# Interface mutations in a minibinder against RsfS

The target is the ribosomal silencing factor RsfS from Succinivibrionaceae.

Target sequence: MNSEKKIQNTQQKLALCVKSLESSKALDIVFIDVKENSSITDFMVICTGTSNRHVCAIADRLSDHLSQYGVKGVSISGQQEGLWVLADAGDVIVHILQQEARDRYQLESLYRVVRAEA

Starting minibinder sequence: QSLEERQRMYAIVLRAMREFIEKNPRLSPVKKYLMRELLRRLRQVAREVGDEIFDEAGVDELFERLDEMPQ

This is the structural model for those sequences.
Amino acid sequence: MNSEKKIQNTQQKLALCVKSLESSKALDIVFIDVKENSSITDFMVICTGTSNRHVCAIADRLSDHLSQYGVKGVSISGQQEGLWVLADAGDVIVHILQQEARDRYQLESLYRVVRAEA
Amino acid sequence: QSLEERQRMYAIVLRAMREFIEKNPRLSPVKKYLMRELLRRLRQVAREVGDEIFDEAGVDELFERLDEMPQ
Repeated sequence: MNSEKKIQNTQQKLALCVKSLESSKALDIVFIDVKENSSITDFMVICTGTSNRHVCAIADRLSDHLSQYGVKGVSISGQQEGLWVLADAGDVIVHILQQEARDRYQLESLYRVVRAEA
Repeated sequence: QSLEERQRMYAIVLRAMREFIEKNPRLSPVKKYLMRELLRRLRQVAREVGDEIFDEAGVDELFERLDEMPQ
């Protein structure tokens, strides 16, 4: 029938991640291009969930969404508590945090953001 | 935010980072750098509170695991 559900690059994977997060009503979605002097391009996506259940639901839907496009082996950590969940999709890492954890640890300030556009 | 809430948050976040590192026996240089920065931030926050119940040894163990991790 149809085999077009398949990503071909990091930018497409990033777009799928953001789309899933928006669909799950994640708040304050930002992404940071975490470049190195190598040829590898990685992104970090950060968003906020309103409760432990919401955070976990965002993570589950993200994993399912990426799987539909052939991104397998997504490693998800922190779902037991749902305060700070990390979803490792390879060249894209998604952080889903409750607001208080996001404020306290300020992940995006750690990178001195190479290209965070408001 | 009370001291008790901060201590609970620290323990939960440390557990999440431990789980991430344990599930990923290989991390790219960028991810290793990210995890090291997160652990450094955790340690900084724990030291600001100065409470013996923060598991600073747990943070130190994770730094060692990252240093020993293959590419």

No experiment stands behind the structures or binding outcomes described here; all are computed predictions.

## 1. Y33V

In this model, Y33V appears to leave the binder worse at binding than its parent, the starting design. Y33, in the binder's second helix, only grazes target Y111, whereas valine rests against target V114 and E117. Elsewhere, binder M17 loses its contact with target W84, a hydrophobic pairing that may be worth more than the new ones. The parent is retained.

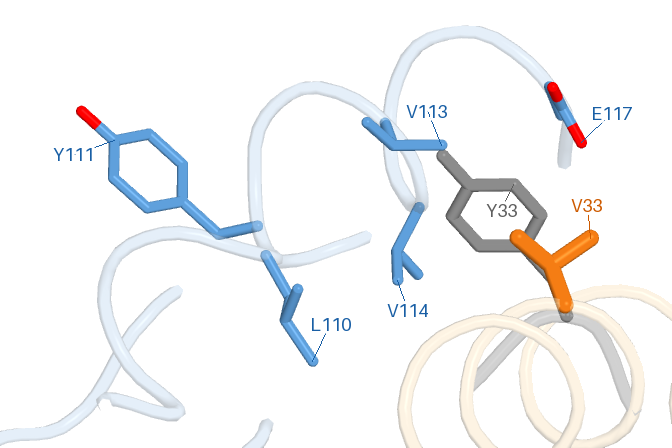
Y33V, with the old side chain in gray, the new one in orange, and target L110, Y111, V113, V114 and E117 in blue. These views use one predicted model apiece and draw its polar contacts as dashes; some don't hold up in repeat predictions, and the text doesn't count them.

## 2. K31Q

For K31Q, the predicted consequence is far weaker binding. In the parent, K31 of helix 2 forms a salt bridge with target D88, hydrogen-bonds to the backbone of target G90 and lies against G90 and I93. The variant cannot be placed reliably on the target. Glutamine is shorter and uncharged, so the loss of the charge pair is a plausible cause. K31 is kept.

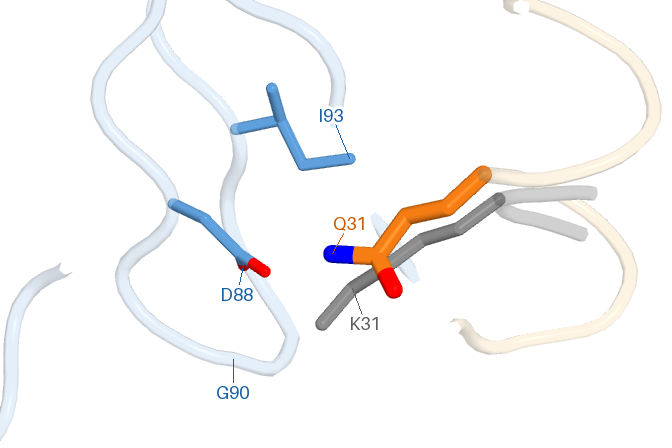
K31Q laid onto the parent's pose, with target D88, G90 and I93.

## 3. Y33R/V49D

The prediction for Y33R/V49D is greatly enhanced binding. Both helix 2 positions are marginal in the parent, with Y33 brushing target Y111 and V49 brushing target R104. In the variant, R33 forms a salt bridge with target E36, and D49 forms another with target R104. Matching these charges probably accounts for the gain, although neither mutation can be credited alone. This variant becomes the parent.

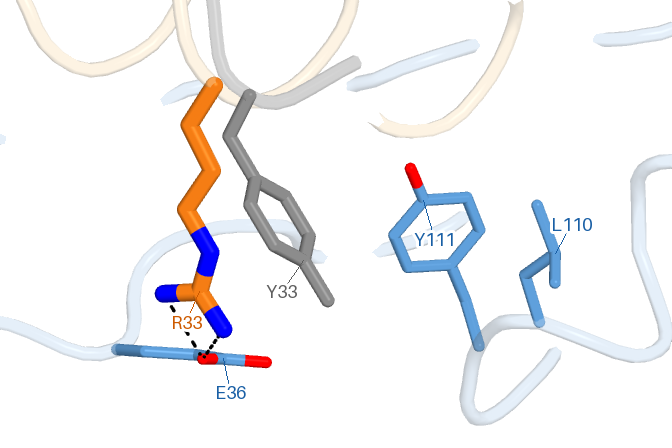
Y33R with target E36, L110 and Y111.

## 4. V45Y

As modelled, V45Y leaves the binder far worse at binding. V45 of helix 2 sits against target R104 and Y105. Tyrosine keeps both partners and adds a hydrogen bond to the R104 backbone, but the surrounding contacts change.

Binder Y10 and R33 gain hydrogen bonds to target R104 and the target V34 backbone, respectively, and binder L34 reaches target M44. Meanwhile, packing is lost between binder R6 and target R104, binder M9 and target Y105, and binder K31 and target G90. The ring seems too bulky to fit without disturbing the interface, and it is not carried forward.

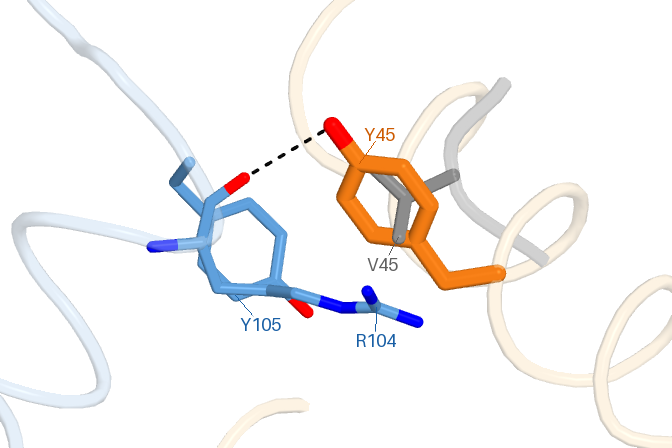
V45Y with target R104 and Y105.

## 5. K23T

With K23T, the computed consequence is that binding worsens. K23, at the end of helix 1, donates a hydrogen bond to the backbone of target I76. Threonine makes no persistent contact, and the binder adopts a different pose. The reach of lysine probably helps to fix this end of the helix against the target strand. The parent stands.

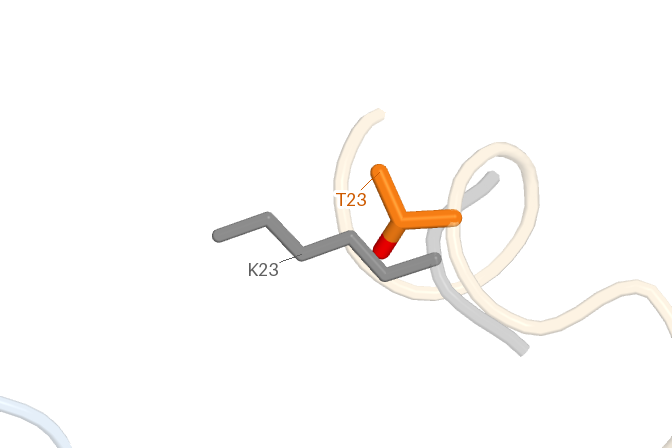
K23T with the parent laid onto the new pose, where no target residue is near enough to be drawn.

## 6. V30A/V45I

V30A/V45I is predicted to reduce binding sharply. In helix 2, V30 lightly touches target V34 and D42, and alanine is similarly tenuous against target I40 and D42. I45 retains the contacts of valine with target R104 and Y105. However, binder K31, L34 and R41 lose their packing against target D88, V34 and Y105, respectively. Helix 2 may therefore sit less snugly, through either mutation or both. Neither is kept.

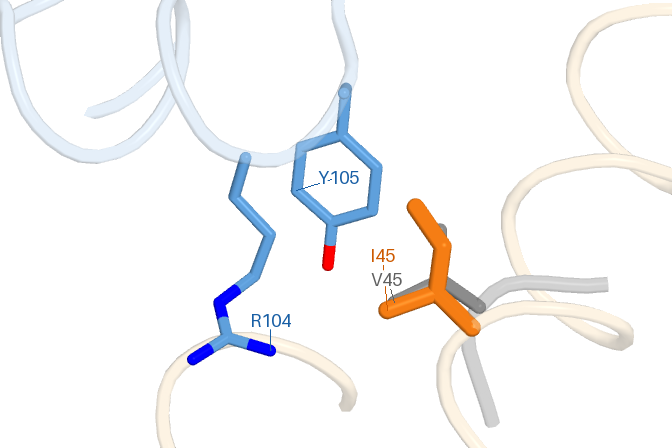
V45I with target R104 and Y105.

## 7. I12F

In this model, I12F appears to weaken binding. Isoleucine and phenylalanine at this helix 1 position both lie against target E81 and L83, so the local contacts offer no clear explanation. Binder K31 does lose its packing against target D88, which could reflect a small displacement by the rigid ring. The parent is unchanged.

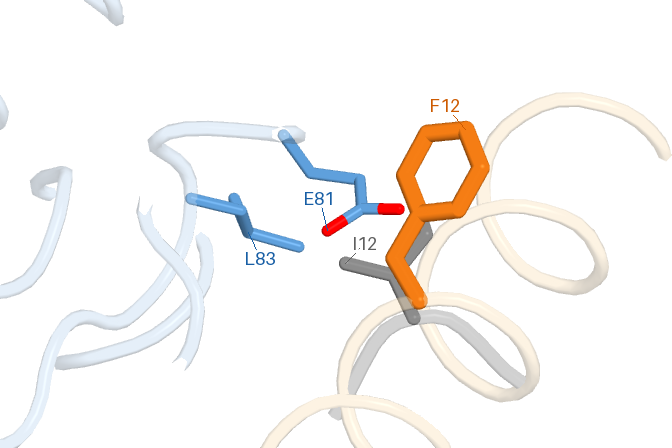
I12F with target E81 and L83.

## 8. M17F

For M17F, the predicted consequence is improved binding. M17 of helix 1 contacts target W84, while phenylalanine covers both W84 and L86 on the same target strand. Binder R33 also gains a hydrogen bond to the target V34 backbone, although binder K31 loses packing against target D88. The flat aromatic ring probably fills this hydrophobic patch more completely. M17F joins Y33R/V49D in the parent.

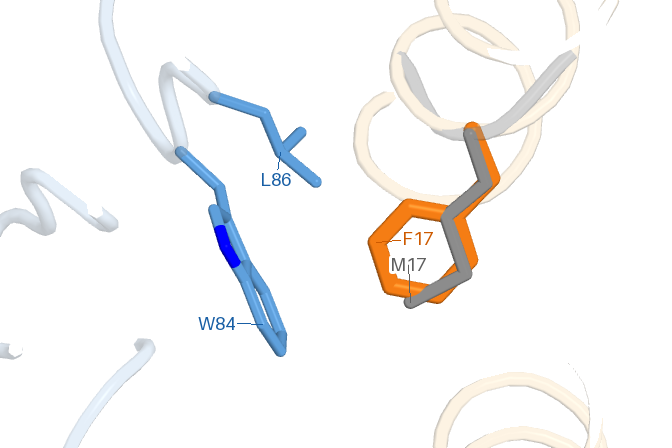
M17F with target W84 and L86.

## 9. D51N

The prediction for D51N is essentially no effect on binding. Position 51 lies in a binder loop, and neither aspartate nor asparagine makes lasting contact with the target. Its charge thus appears to matter little to the interface. The parent is retained.

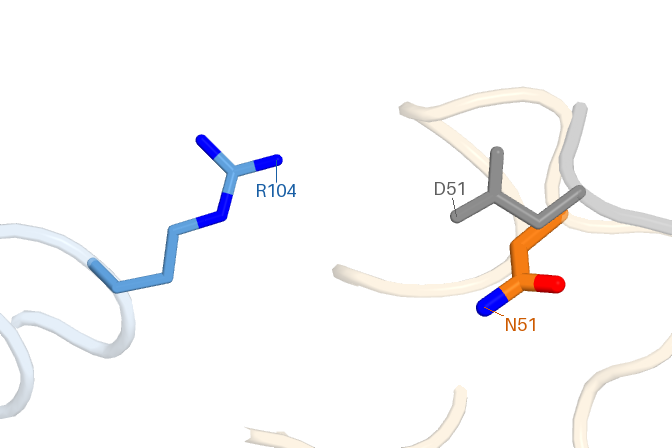
D51N with target R104.

## 10. R15M/F17R

As modelled, R15M/F17R leaves the binder far worse at binding. In the parent's first helix, R15 forms a salt bridge with target E81, and F17 covers target W84 and L86. No dependable pose emerges for the variant. It removes a complementary charge and also puts a charged group where a hydrophobic patch was buried; either change could be responsible. Both are discarded.

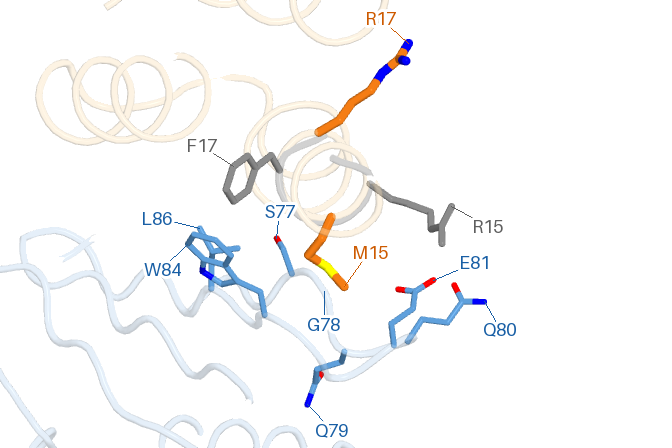
R15M/F17R laid onto the parent's pose, with target S77 to E81, W84 and L86.

## 11. M9Y

With M9Y, computed binding worsens greatly. M9 of helix 1 nestles among target L83, E100, A101, R104 and Y105. Tyrosine gains a hydrogen bond to target E100 but gives up A101 and Y105. A flexible methionine probably follows the shape of this pocket in a way that a rigid ring cannot, and the added polar contact does not seem to compensate. M9 is kept.

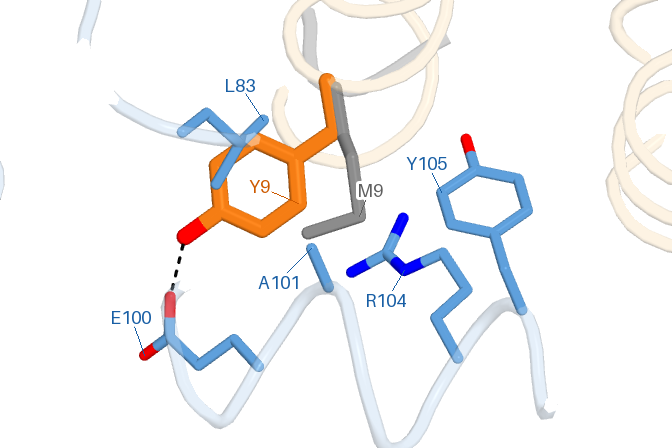
M9Y with target L83, E100, A101, R104 and Y105.

## 12. E37D/R41K

E37D/R41K is predicted to leave binding about the same. Both helix 2 mutations conserve charge. D37, like E37, touches and hydrogen-bonds to target Y111. K41 still lies along target Y105 and L110, but lacks the hydrogen bonds of arginine to the backbone of target Y105 and Q106. Those bonds may be dispensable, or offset by renewed packing of binder K31 against target D88. The parent stands.

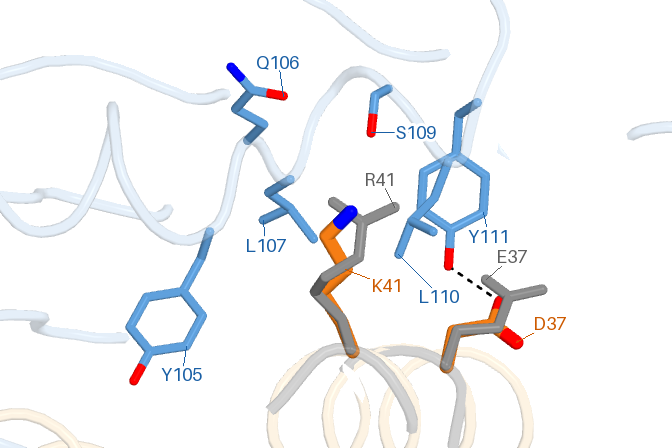
E37D/R41K with target Y105, Q106, L107, S109, L110 and Y111.

## 13. I12M

In this model, I12M appears to leave the binder no better or worse at binding. Methionine meets target E81 and L83 just as isoleucine does. Unlike phenylalanine, it may be pliable enough to fit this site without cost. The mutation is not carried forward.

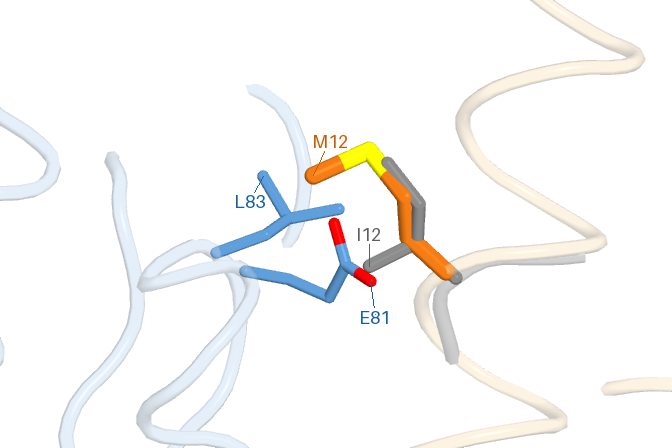
I12M with target E81 and L83.

## 14. I12V/D49T

For I12V/D49T, the prediction is that binding holds. V12 maintains contact with target E81 and L83, while T49 only skims target R104 in place of the D49 salt bridge. That bridge therefore seems inessential in this background. This hints that R33 matters more in variant 3, although the accompanying I12V prevents a clean comparison. The parent is retained.

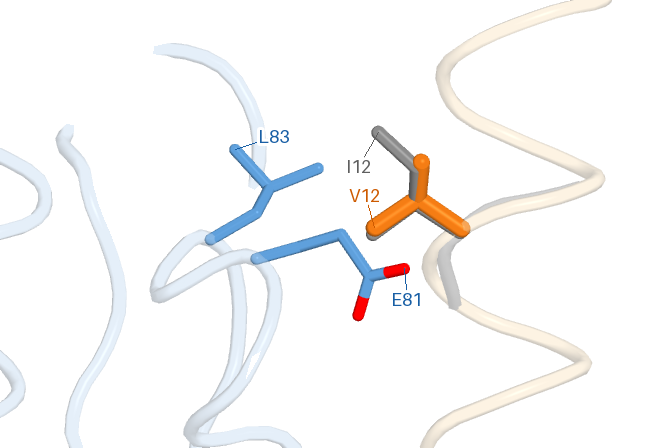
I12V with target E81 and L83.

## 15. F20W

The prediction for F20W is severely reduced binding. F20 of helix 1 rests against target L86 and D88, and its backbone hydrogen-bonds to target S77. With tryptophan, the binder's position on the target becomes uncertain. The larger indole plausibly cannot fit where the helix approaches the target strands so closely. F20 is kept.

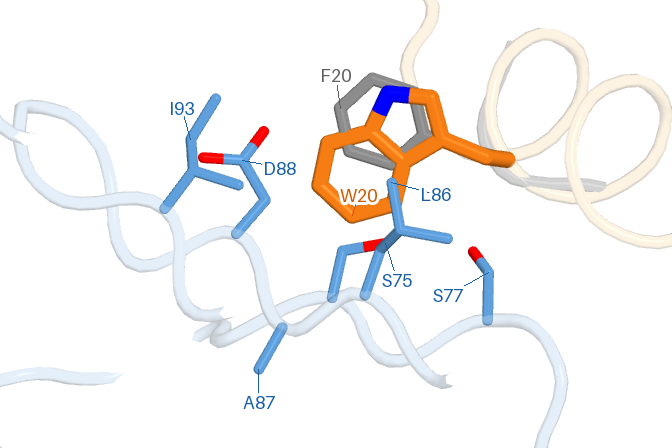
F20W laid onto the parent's pose, with target S75, S77, L86, A87, D88 and I93.

## 16. Y10A

As modelled, Y10A leaves the binder better at binding. Tyrosine and alanine at this helix 1 position both make only glancing contact with target Y105, so the contacts do not explain the gain. Removing a bulky, little-used ring may let neighbouring residues settle, but this is conjecture. Y10A is added to the parent.

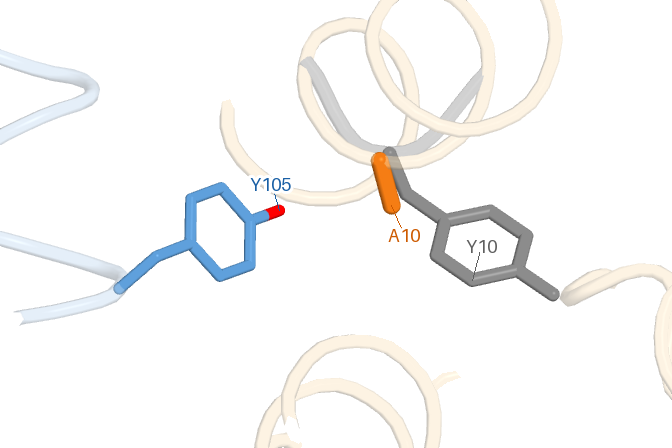
Y10A with target Y105.

## 17. L34V/L38M

With L34V/L38M, computed binding holds roughly steady. Valine at binder position 34 keeps the contacts of leucine with target M44 and Y111 and adds the target's own V34. M38 keeps target W84 and L107 and adds H95. Binder E37 gains a hydrogen bond to target Y111, while binder R41 loses one to target S109. This face of helix 2 seems to accept modest hydrophobic exchanges. The parent is unchanged.

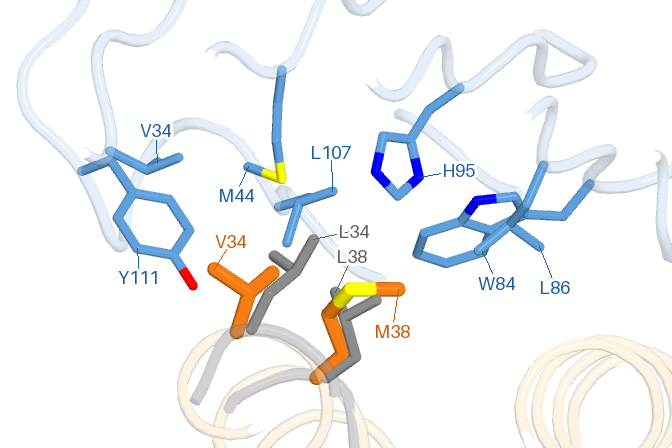
L34V/L38M with target V34, M44, W84, L86, H95, L107 and Y111.

## 18. I12Q/V13I

I12Q/V13I is predicted to make little difference to binding. In helix 1, Q12 still lies against target E81 and L83, and I13 adds target L83 to the contacts of valine with W84 and Y105. Binder K31 gains packing against target D88, and binder R41 loses its hydrogen bond to target S109. Position 12 apparently tolerates a polar side chain, at least beside I13. The parent stands.

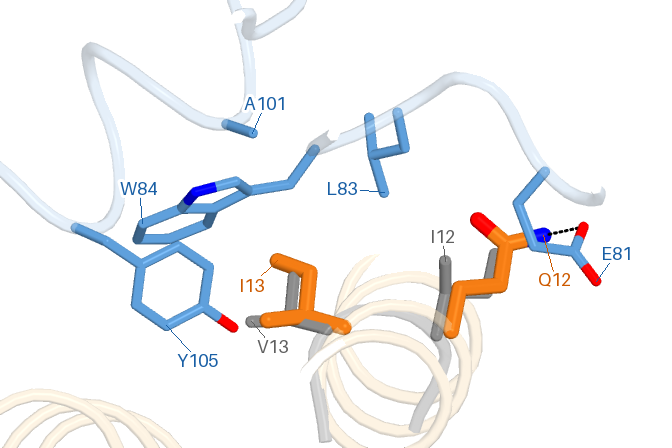
I12Q/V13I with target E81, L83, W84, A101 and Y105.

## 19. I12Q/V30A

In this model, I12Q/V30A appears to leave the binder far worse at binding. The pose shifts: residue 12 leaves target E81 and L83 for faint contact with I40 and L86, and A30 loses the hold of valine on target V34 and D42. Binder K31 no longer lies against target G90, and binder R33 loses both its salt bridge to target E36 and its hydrogen bond to the target V34 backbone.

Because I12Q is tolerated in variant 18 and both variants containing V30A fare badly, suspicion falls on V30A, although it is never tested alone. The parent is retained.

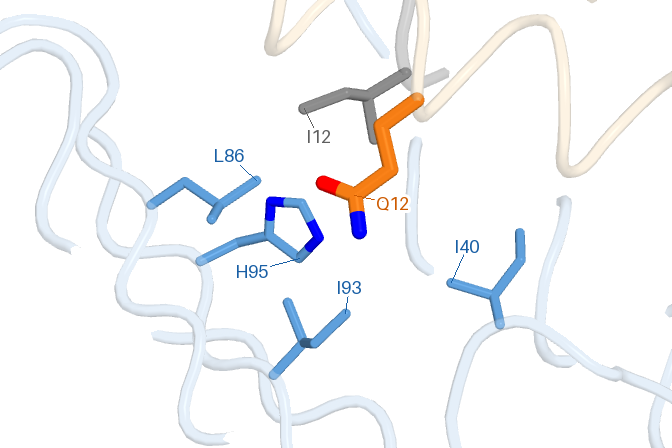
I12Q with the parent laid onto the new pose, showing target I40, L86, I93 and H95.

## The resulting design and the preferences of RsfS

The best design of the series carries Y10A/M17F/Y33R/V49D. It is predicted to bind far better than the starting design, and its interface is modelled with confidence.

Final sequence: QSLEERQRMAAIVLRAFREFIEKNPRLSPVKKRLMRELLRRLRQVAREDGDEIFDEAGVDELFERLDEMPQ

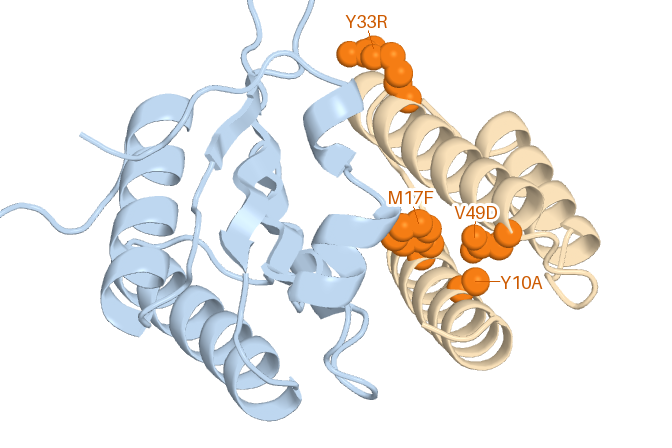
The final complex, with the target in pale blue, the binder in pale orange and the Y10A/M17F/Y33R/V49D side chains as orange spheres.

Along binder helix 1, the predictions favor hydrophobic side chains of closely matched size: flexible M9 in the pocket bounded by target L83 and Y105, aromatic F17 over target W84 and L86, and F20 against target L86 and D88. They prefer alanine to tyrosine at position 10, and a long hydrogen-bond donor at position 23 to reach the target I76 backbone.

Along helix 2, they favor K31 opposite target D88 and, on evidence from paired mutations, R33 opposite target E36 and V30 against target V34 and D42. Compact V45 suits the surface of target R104 and Y105. Binder positions 34 and 38 accept similar hydrophobic residues, positions 37 and 41 accept shorter residues of the same charge, and the D49 salt bridge appears optional.

The predictions disfavor aromatic rings at binder positions 9, 12 and 45, a larger ring at 20, and shorter neutral replacements for K31 or K23. Less certainly, they also argue against shrinking V30, or introducing a charge at 17 while removing that of R15. Across this site, they favor preserving close packing and complementary charge over adding hydrogen bonds with bulkier side chains.